# Nanobody mutations against a Symploca Roadblock/LAMTOR2 domain protein

The nanobody covers a mostly helical surface of a Roadblock/LAMTOR2 domain-containing protein from an unclassified Symploca. Stretches near the two ends of the target sequence come together here, with aliphatic and aromatic side chains lying among charged ones.

Target sequence: MKSYSDSEDILNALEILFDWFITRTIGIDGIALVLNSNIIARSERSEEEFDTTVIASLLANLSETTIETLGDNINLCYVNLITQNANGELQAWTIVYPYENYRLIFSGKIDREKKIQLDQAVDSYVQDLVPLIKSYDNIT

Starting nanobody: QVQLVESGGGLVQPGGRLRLSCAASGFNINYAEIQWYRQSPGTERELVAAIPFSGTLIDYGDSVKGRFTISRDNAKTTVYLEMNSLKPEDTATYYCSARYSKGNYWGRGTQVTVSS

A model of the two together, with the target as the first chain:
Amino acid sequence: MKSYSDSEDILNALEILFDWFITRTIGIDGIALVLNSNIIARSERSEEEFDTTVIASLLANLSETTIETLGDNINLCYVNLITQNANGELQAWTIVYPYENYRLIFSGKIDREKKIQLDQAVDSYVQDLVPLIKSYDNIT
Amino acid sequence: QVQLVESGGGLVQPGGRLRLSCAASGFNINYAEIQWYRQSPGTERELVAAIPFSGTLIDYGDSVKGRFTISRDNAKTTVYLEMNSLKPEDTATYYCSARYSKGNYWGRGTQVTVSS
């Protein structure tokens, strides 16, 4: 089917762009596109892994906590999480809600001083990714 | 099958201009990143320019930045490299390359010689 071939081409194009962003941005070591709790496109450095079960649980808990606390007329747009391990190493997780049931997750090691630059880069990259996500949605 | 065919190379004097073309067939160029590489004898291939399917995401090698311009015409399935202010050190075989799906594909190359 031509539409099935086009949908896989779009996901592969997204992964090419993920690799572009990873190789050019300190603080982005992995990017994943999630639809209905499933990672449908990803790219990451060899030392970085996305655990599908952890990601699905995080996204579900964020949605459920928001509804329970703030009501069902409030929608998440953007979530930043910065974690620190026992060695003092910082990890940034940025979750973007770009369109419908899609979620973009950016992950990477950061310095505190570069957080503003990272946020600006992610915003720009999301603008580049949204058209492809919409194209994928329109044919699936 | 994926094919990339370069053209537009030749002999040019220092300070001159050339336009290279990369004609692509056998795949959907809208979902491919196109790259230009160059190689002189005895050296490794060097990235010259890269353009993914979005025209706002462009990368240039440091030695050509400001002098070369990559562009794409998806309707003609062609990618161009406009080379200005050419120097003798730009002499090389220039290759068109595509990242598409899970593969990397290469043309046969076109020679550019910058000499007085």
């Amino acid at each position: 089917m031509k539409s099935y071939s086009d949908s896989e081409d779009i996901l592969n194009a997204l992964e090419i762009l993920f690799d572009w962003f990873i190789t050019r941005t300190i603080g982005i070591d992995g990017i994943a596109l999630v639809l209905n709790s499933n990672i449908i496109a990803r790219s990451e450095r060899s030392e970085e892994e996305f655990d599908t079960t952890v990601i699905a649980s995080l996204l579900a808990n964020l949605s459920e906590t928001t509804i329970e606390t703030l009501g069902d007329n409030i929608n998440l747009c953007y979530v930043n999480l910065i974690t620190q391990n026992a060695n003092g190493e910082l990890q940034a997780w940025t979750i973007v809600y770009p369109y419908e049931n899609y979620r973009l997750i950016f992950s990477g090691k950061i310095d505190r001083e570069k957080k503003i630059q990272l946020d600006q880069a992610v915003d720009s990259y999301v603008q580049d990714l949204v058209p492809l996500i919409k194209s994928y949605d329109n044919i699936t | 099958q994926v094919q990339l065919v370069e053209s537009g190379g030749g002999l040019v004097q220092p300070g001159g201009r050339l336009r290279l073309s990369c004609a692509a067939s056998g795949f959907n160029i809208n979902y491919a990143e196109i790259q230009w590489y160059r190689q002189s004898p005895g050296t490794e291939r060097e990235l010259v320019a890269a353009i993914p399917f979005s025209g706002t995401l462009i990368d240039y090698g440091d030695s050509v930045k400001g002098r070369f311009t990559i562009s794409r015409d998806n309707a003609k399935t062609t990618v161009y490299l406009e080379m200005n202010s050419l120097k003798p050190e730009d002499t090389a075989t220039y290759y068109c390359s595509a990242r598409y799906s899970k593969g990397n594909y290469w043309g046969r190359g076109t020679q550019v010689t910058v000499s007085s």

All complexes described here are computed models, and the binding outcomes drawn from them are predictions, not measurements. Numbering runs sequentially along each chain and follows no antibody scheme. Each trial is made from, and compared with, the parent sequence, meaning the best design up to that point.

## Trial 1: P52S

Serine replaces Pro52 in the binder's CDR2, where the proline ring rests against target Leu17 and Trp20. The variant is a better predicted binder and becomes the parent sequence.

Ser52 only grazes those residues, so the contacts do not explain the gain. Removing proline's backbone constraint may let the loop settle more comfortably.

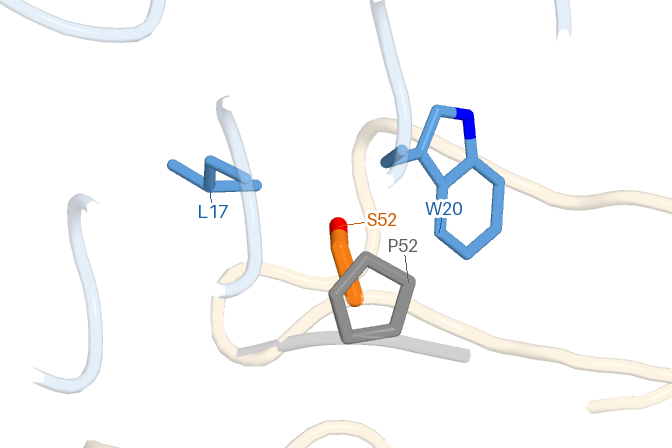
P52S beside target Leu17 and Trp20, with the old side chain in gray, the new one in orange and target residues in blue. Each close-up shows one of several predicted models, with close polar atoms joined by dashes; only those that persist from model to model count as bonds in the text.

## Trial 2: F53M

The next CDR2 residue, Phe53, lies against target Leu17 and Leu132 and is changed to methionine. This design is predicted to bind more tightly, and F53M is carried forward.

Met53 gives up target Leu132 and contacts Ala13, Ile16 and Leu17 along one helix. A flexible hydrophobic chain probably follows this surface more easily than a rigid ring. Binder Thr56 also gains a hydrogen bond to target Asp128, which may contribute.

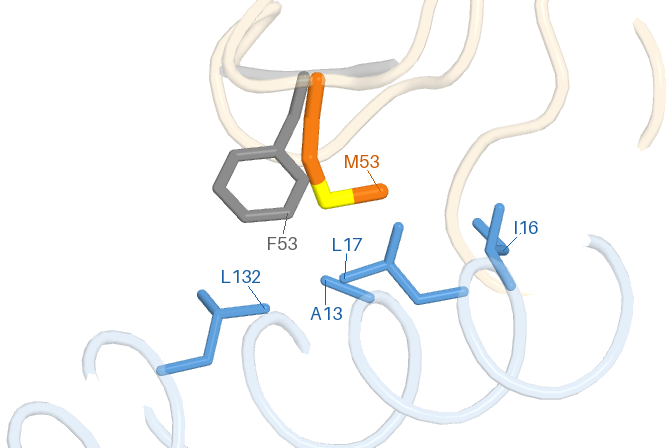
F53M with target Ala13, Ile16, Leu17 and Leu132.

## Trial 3: R99D

Arg99 in CDR3 leans on target Ile16 and Asp19 and forms a salt bridge with the latter. Mutating it to aspartate gives a far poorer predicted binder, so the parent sequence stands.

Asp99 scarcely reaches target Ile16, and the salt bridge is gone. The likely cost is trading an attraction for a negative charge near an acidic target residue. A new contact between binder Glu33 and target Ile16 does not make up for it.

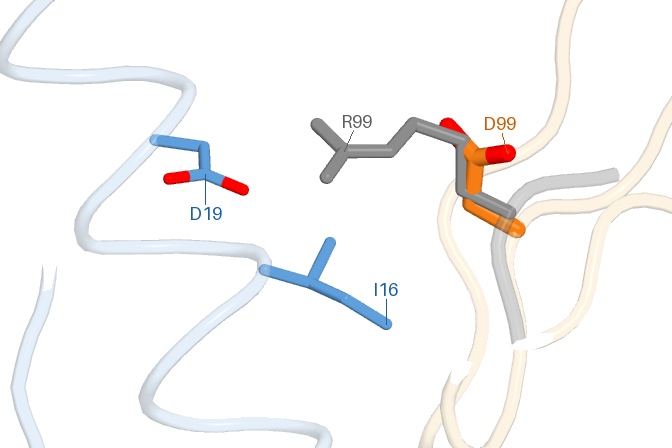
R99D with target Ile16 and Asp19.

## Trial 4: L57F/S101G

CDR2 Leu57, which touches target Trp20 and Phe21, becomes phenylalanine. CDR3 Ser101, which hydrogen-bonds to target Asn12, becomes glycine. The pair makes a better predicted binder, and both mutations join the parent sequence.

Phe57 keeps leucine's contacts and extends to target Tyr125 and Asp128, while Gly101 only brushes target Tyr4, Asn12 and Ile16. Binder Ser54 gains a hydrogen bond to target Asp128, and binder Tyr100 settles against target Tyr4 and Asp9. The larger ring plausibly suits the aromatic patch, and glycine may give its neighbor room, but this trial cannot separate the two effects.

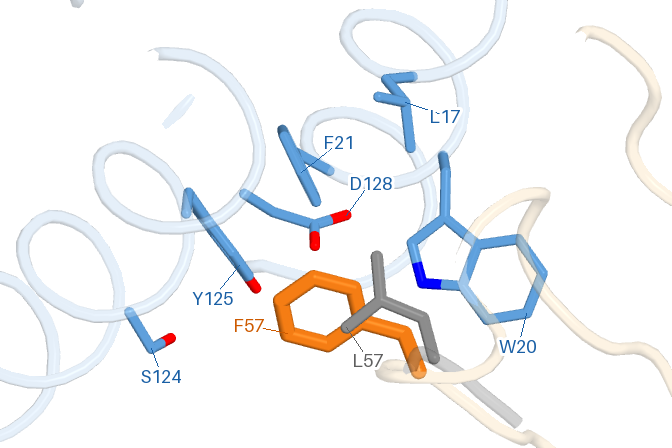
L57F among target residues including Trp20, Phe21, Tyr125 and Asp128.

## Trial 5: Y31L/T56H

Leucine replaces CDR1 Tyr31, which spans target Asp9, Ile10, Ala13 and Leu132. Histidine replaces CDR2 Thr56, a hydrogen-bond partner of target Asp128. Predicted binding is about the same, and neither mutation is kept.

Leu31 reaches only target Asp9 and Ala13, whereas His56 retains the hydrogen bond and also presses against Asp128. Binder Tyr100 loses its packing with target Tyr4 and Asp9, and binder Lys102 loses a backbone hydrogen bond to Tyr4. Gains and losses may cancel, or these contacts may matter little.

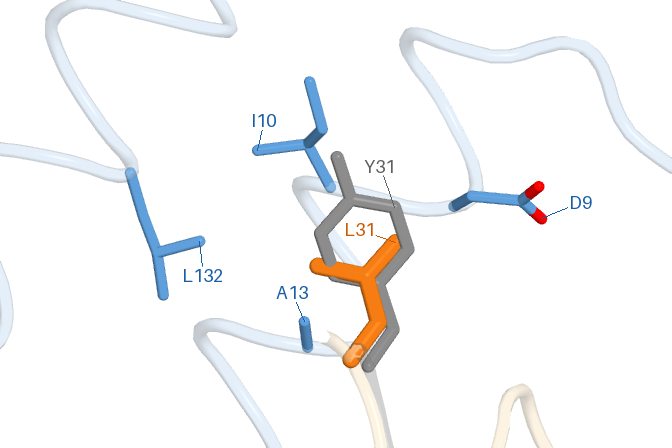
Y31L with target Asp9, Ile10, Ala13 and Leu132.

## Trial 6: E33R

Glu33 in CDR1 sits against target Trp20 and is switched to arginine. The variant is predicted to bind more weakly and is set aside.

Arg33 still touches Trp20, but binder Arg99 loses its salt bridge to target Asp19. Binder Asp59 trades packing against target Arg24 for a hydrogen bond to Trp20, and binder Tyr100 picks up target Met1. The harm seems indirect: the added positive charge may displace Arg99 from its partner.

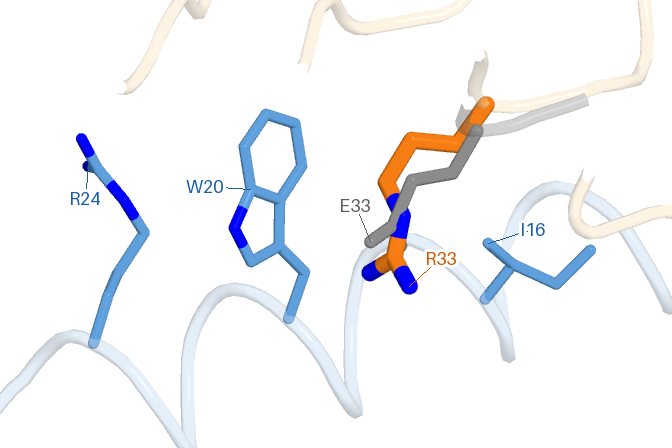
E33R with target Ile16, Trp20 and Arg24.

## Trial 7: R99K

Lysine takes the place of binder Arg99, which contacts target Ile16 and pairs with target Asp19. The result is a comparable predicted binder, and the parent sequence keeps arginine.

Lys99 preserves the salt bridge without arginine's packing. This suggests that the charge pair matters more here than the exact shape of the side chain.

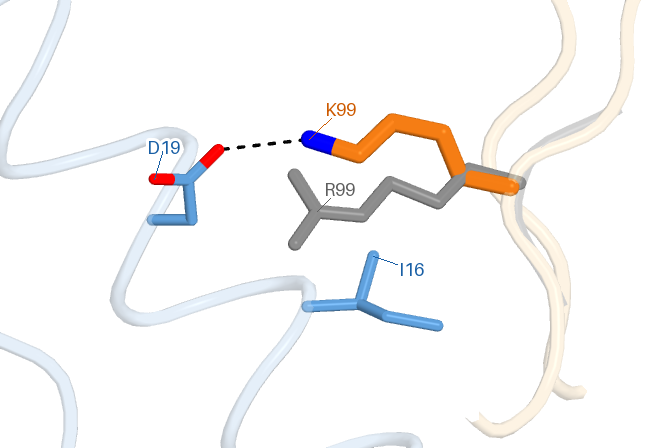
R99K beside target Ile16 and Asp19.

## Trial 8: R99E

The same arginine, lying over target Ile16 and bridged to Asp19, now becomes glutamate. This variant is predicted to bind much more weakly and is dropped.

Glu99 is long enough to rest on Ile16, but its carboxylate comes close to that of Asp19, so repulsion probably replaces attraction. Binder Lys102 also loses its hold on target Tyr4, and binder Asp59 its packing against target Arg24.

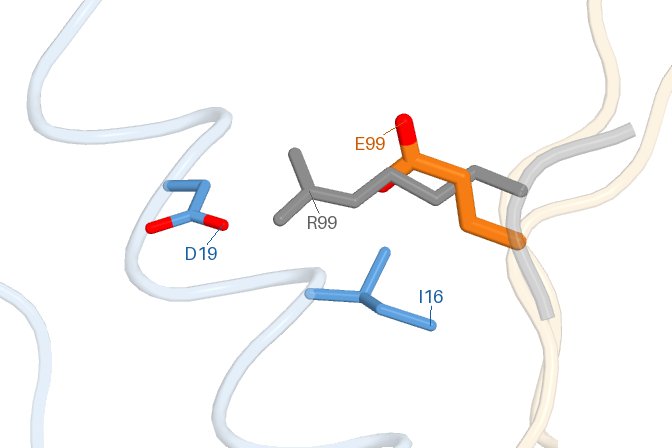
R99E next to target Ile16 and Asp19.

## Trial 9: Y100T

CDR3 Tyr100 lies against target Tyr4 and Asp9 and hydrogen-bonds to Asp9. With threonine in its place, the nanobody is a poorer predicted binder, so tyrosine stays.

Thr100 makes only a glancing contact with target Ile16. Binder Lys102 also loses its contacts with target Tyr4 and its salt bridge to target Glu15. Threonine has a hydroxyl but apparently lacks the reach to use it here, and the tyrosine ring may help position the rest of the loop.

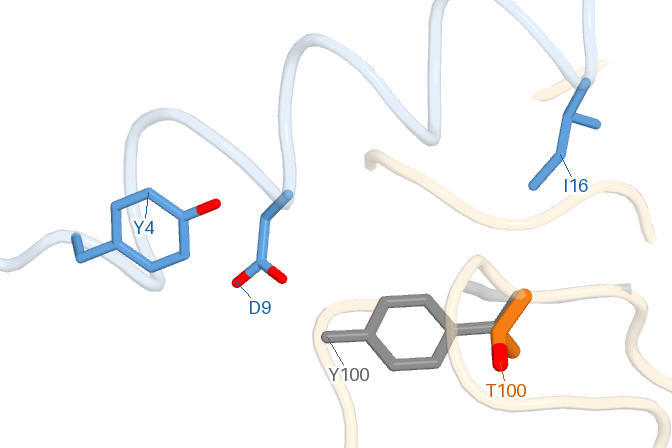
Y100T with target Tyr4, Asp9 and Ile16.

## Trial 10: S52P/G101S

Two binder positions return to their starting residues. Ser52, which by now rests on target Trp20, becomes proline, and Gly101, which skims target Tyr4, Asn12 and Ile16, becomes serine. Weaker binding is predicted, and the parent sequence is unchanged.

Pro52 still contacts Trp20, Ser101 regains its hydrogen bond to Asn12, and binder Ser54 adds packing against target Asp128. However, binder Tyr100 loses its packing with target Tyr4 and Asp9, as does binder Asp59 with target Arg24. The Tyr100 change mirrors trial 4, suggesting that glycine helps seat the ring, though trial 1 implicates the proline as well.

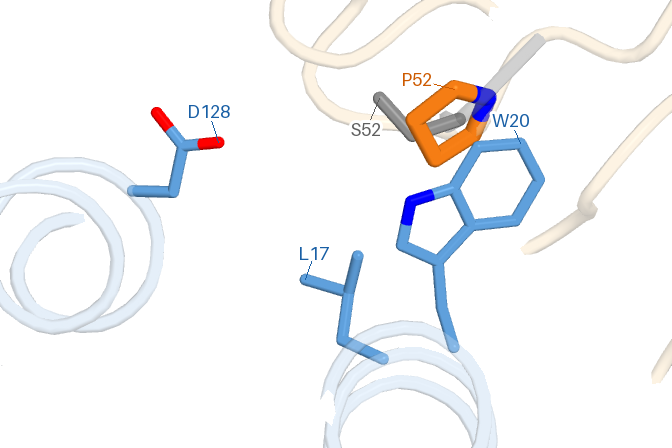
S52P with target Leu17, Trp20 and Asp128.

## Trial 11: S54Q/F57R

In CDR2, Ser54 hydrogen-bonds to target Asp128, and Phe57 covers target Trp20, Phe21, Tyr125 and Asp128. Changing them to glutamine and arginine, respectively, leaves predicted binding essentially level. Neither is carried forward.

Gln54 bonds to the backbone of Asp128. Arg57 maintains the aromatic contacts, adds packing and hydrogen bonding with target Ser124, and forms a salt bridge with Asp128. Binder Asp59 loses its packing against target Arg24. Arginine's long chain and flat guanidinium group seem able to stand in for a ring, at least alongside Gln54.

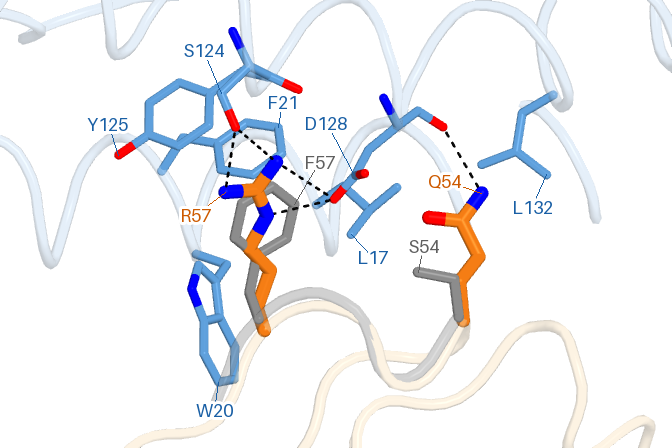
S54Q/F57R among target residues including Trp20, Phe21, Ser124, Tyr125 and Asp128.

## Trial 12: Y31K/F57S

Binder Tyr31, in contact with target Asp9, Ile10, Ala13 and Leu132, becomes lysine. Binder Phe57, set against target Trp20, Phe21, Tyr125 and Asp128, becomes serine. The design is a much poorer predicted binder and is discarded.

The model yields no reliable placement for this variant, so its contacts are unknown. Removing large rings from separate parts of the interface may take away too much packing, but neither mutation can be blamed alone.

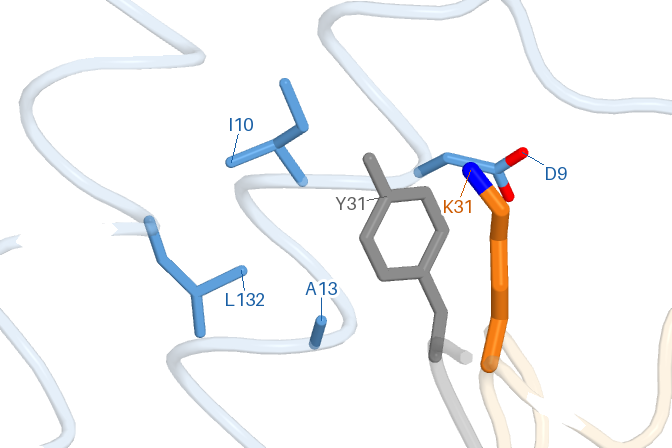
Y31K, with the variant laid onto the parent's pose, near target Asp9, Ile10, Ala13 and Leu132.

## Trial 13: Y105T

Tyr105 in CDR3 has no consistent contact with the target and is mutated to threonine. The variant is predicted to bind about as tightly as the parent sequence, which is retained.

Thr105 makes no lasting contact either, which probably explains the indifference.

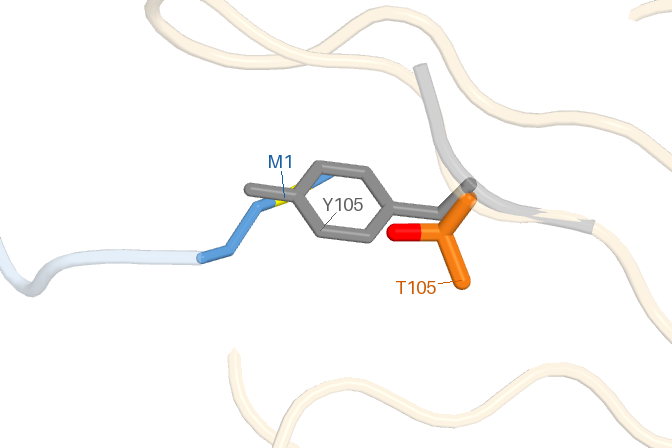
Y105T with target Met1.

## Trial 14: E33D/R99K

Binder Glu33, against target Trp20, is shortened to aspartate. Binder Arg99, which touches target Ile16 and pairs with Asp19, becomes lysine. Together they give a poorer predicted binder and are not adopted.

Asp33 contacts target Ile16 and Trp20, but Lys99 only grazes Ile16 and forms no salt bridge. Binder Phe57 gains packing against target Arg24, while binder Asp59 loses it and hydrogen-bonds to Trp20. Because R99K alone is tolerated, the loss points to E33D or to the combination. As in trial 6, a change at position 33 accompanies a broken bridge to Asp19, hinting that Glu33 helps orient residue 99.

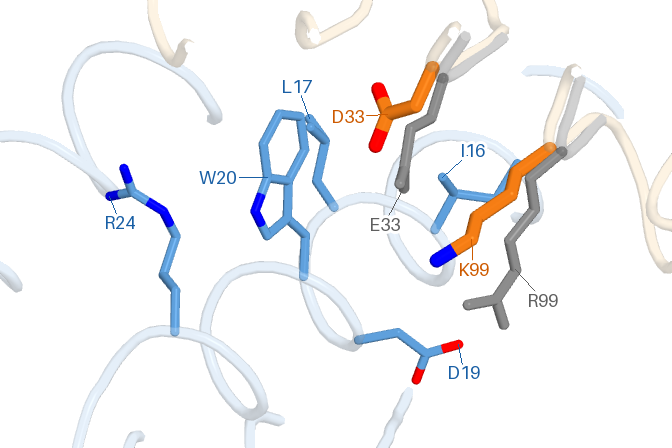
E33D/R99K with target Ile16, Leu17, Asp19, Trp20 and Arg24.

## Trial 15: R99Y

Tyrosine replaces binder Arg99, the neighbor of target Ile16 and salt-bridge partner of target Asp19. Far weaker binding is predicted, and arginine remains.

The complex cannot be modeled with confidence, leaving no contacts to interpret. A neutral ring cannot form the salt bridge, so the result fits a need for positive charge here, although bulk could also play a part.

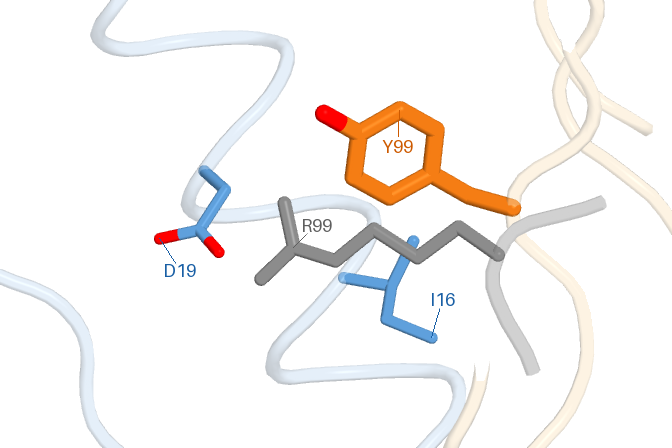
R99Y with target Ile16 and Asp19.

## The resulting design: P52S/F53M/L57F/S101G

The best design overall is the one from trial 4. It is a far better predicted binder than the starting nanobody, and its interface is modeled with confidence.

Final sequence: QVQLVESGGGLVQPGGRLRLSCAASGFNINYAEIQWYRQSPGTERELVAAISMSGTFIDYGDSVKGRFTISRDNAKTTVYLEMNSLKPEDTATYYCSARYGKGNYWGRGTQVTVSS

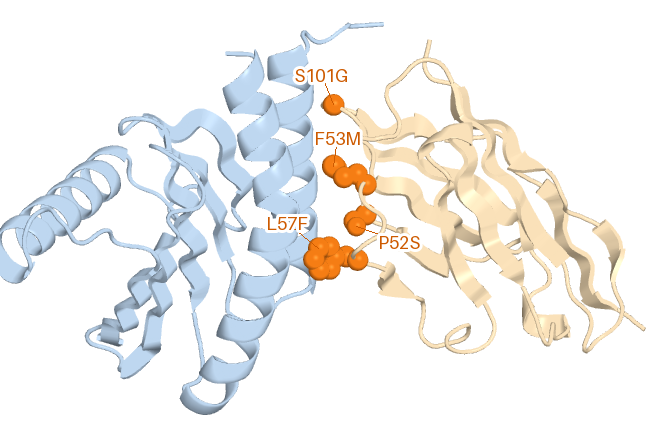
The whole final complex, with the target in pale blue, the binder in pale orange and the side chains that differ from the start as orange spheres.

## What this target wants from a binder

The predictions favor a positive side chain at binder position 99 that reaches target Asp19. Arginine and lysine both serve when binder Glu33 is present. Further along CDR3, they favor Tyr100 against target Tyr4 and Asp9, probably helped by Gly101, with Lys102 paired to target Glu15.

In CDR2, the models prefer serine to proline at 52 and flexible, hydrophobic methionine at 53, over target Ala13, Ile16 and Leu17. Position 57 appears to need a large side chain across target Trp20, Phe21 and Tyr125, and position 31 seems to accept tyrosine or leucine near target Ala13, though both are tested only in paired mutations. Polar binder residues 54 and 56 meet target Asp128, and binder Asp59 pairs with target Arg24.

The predictions argue most strongly against an acidic residue or tyrosine at binder position 99, and against combining Lys31 with Ser57. They also disfavor shrinking Tyr100 to threonine, and changes at position 33 that come with the loss of the salt bridge to target Asp19.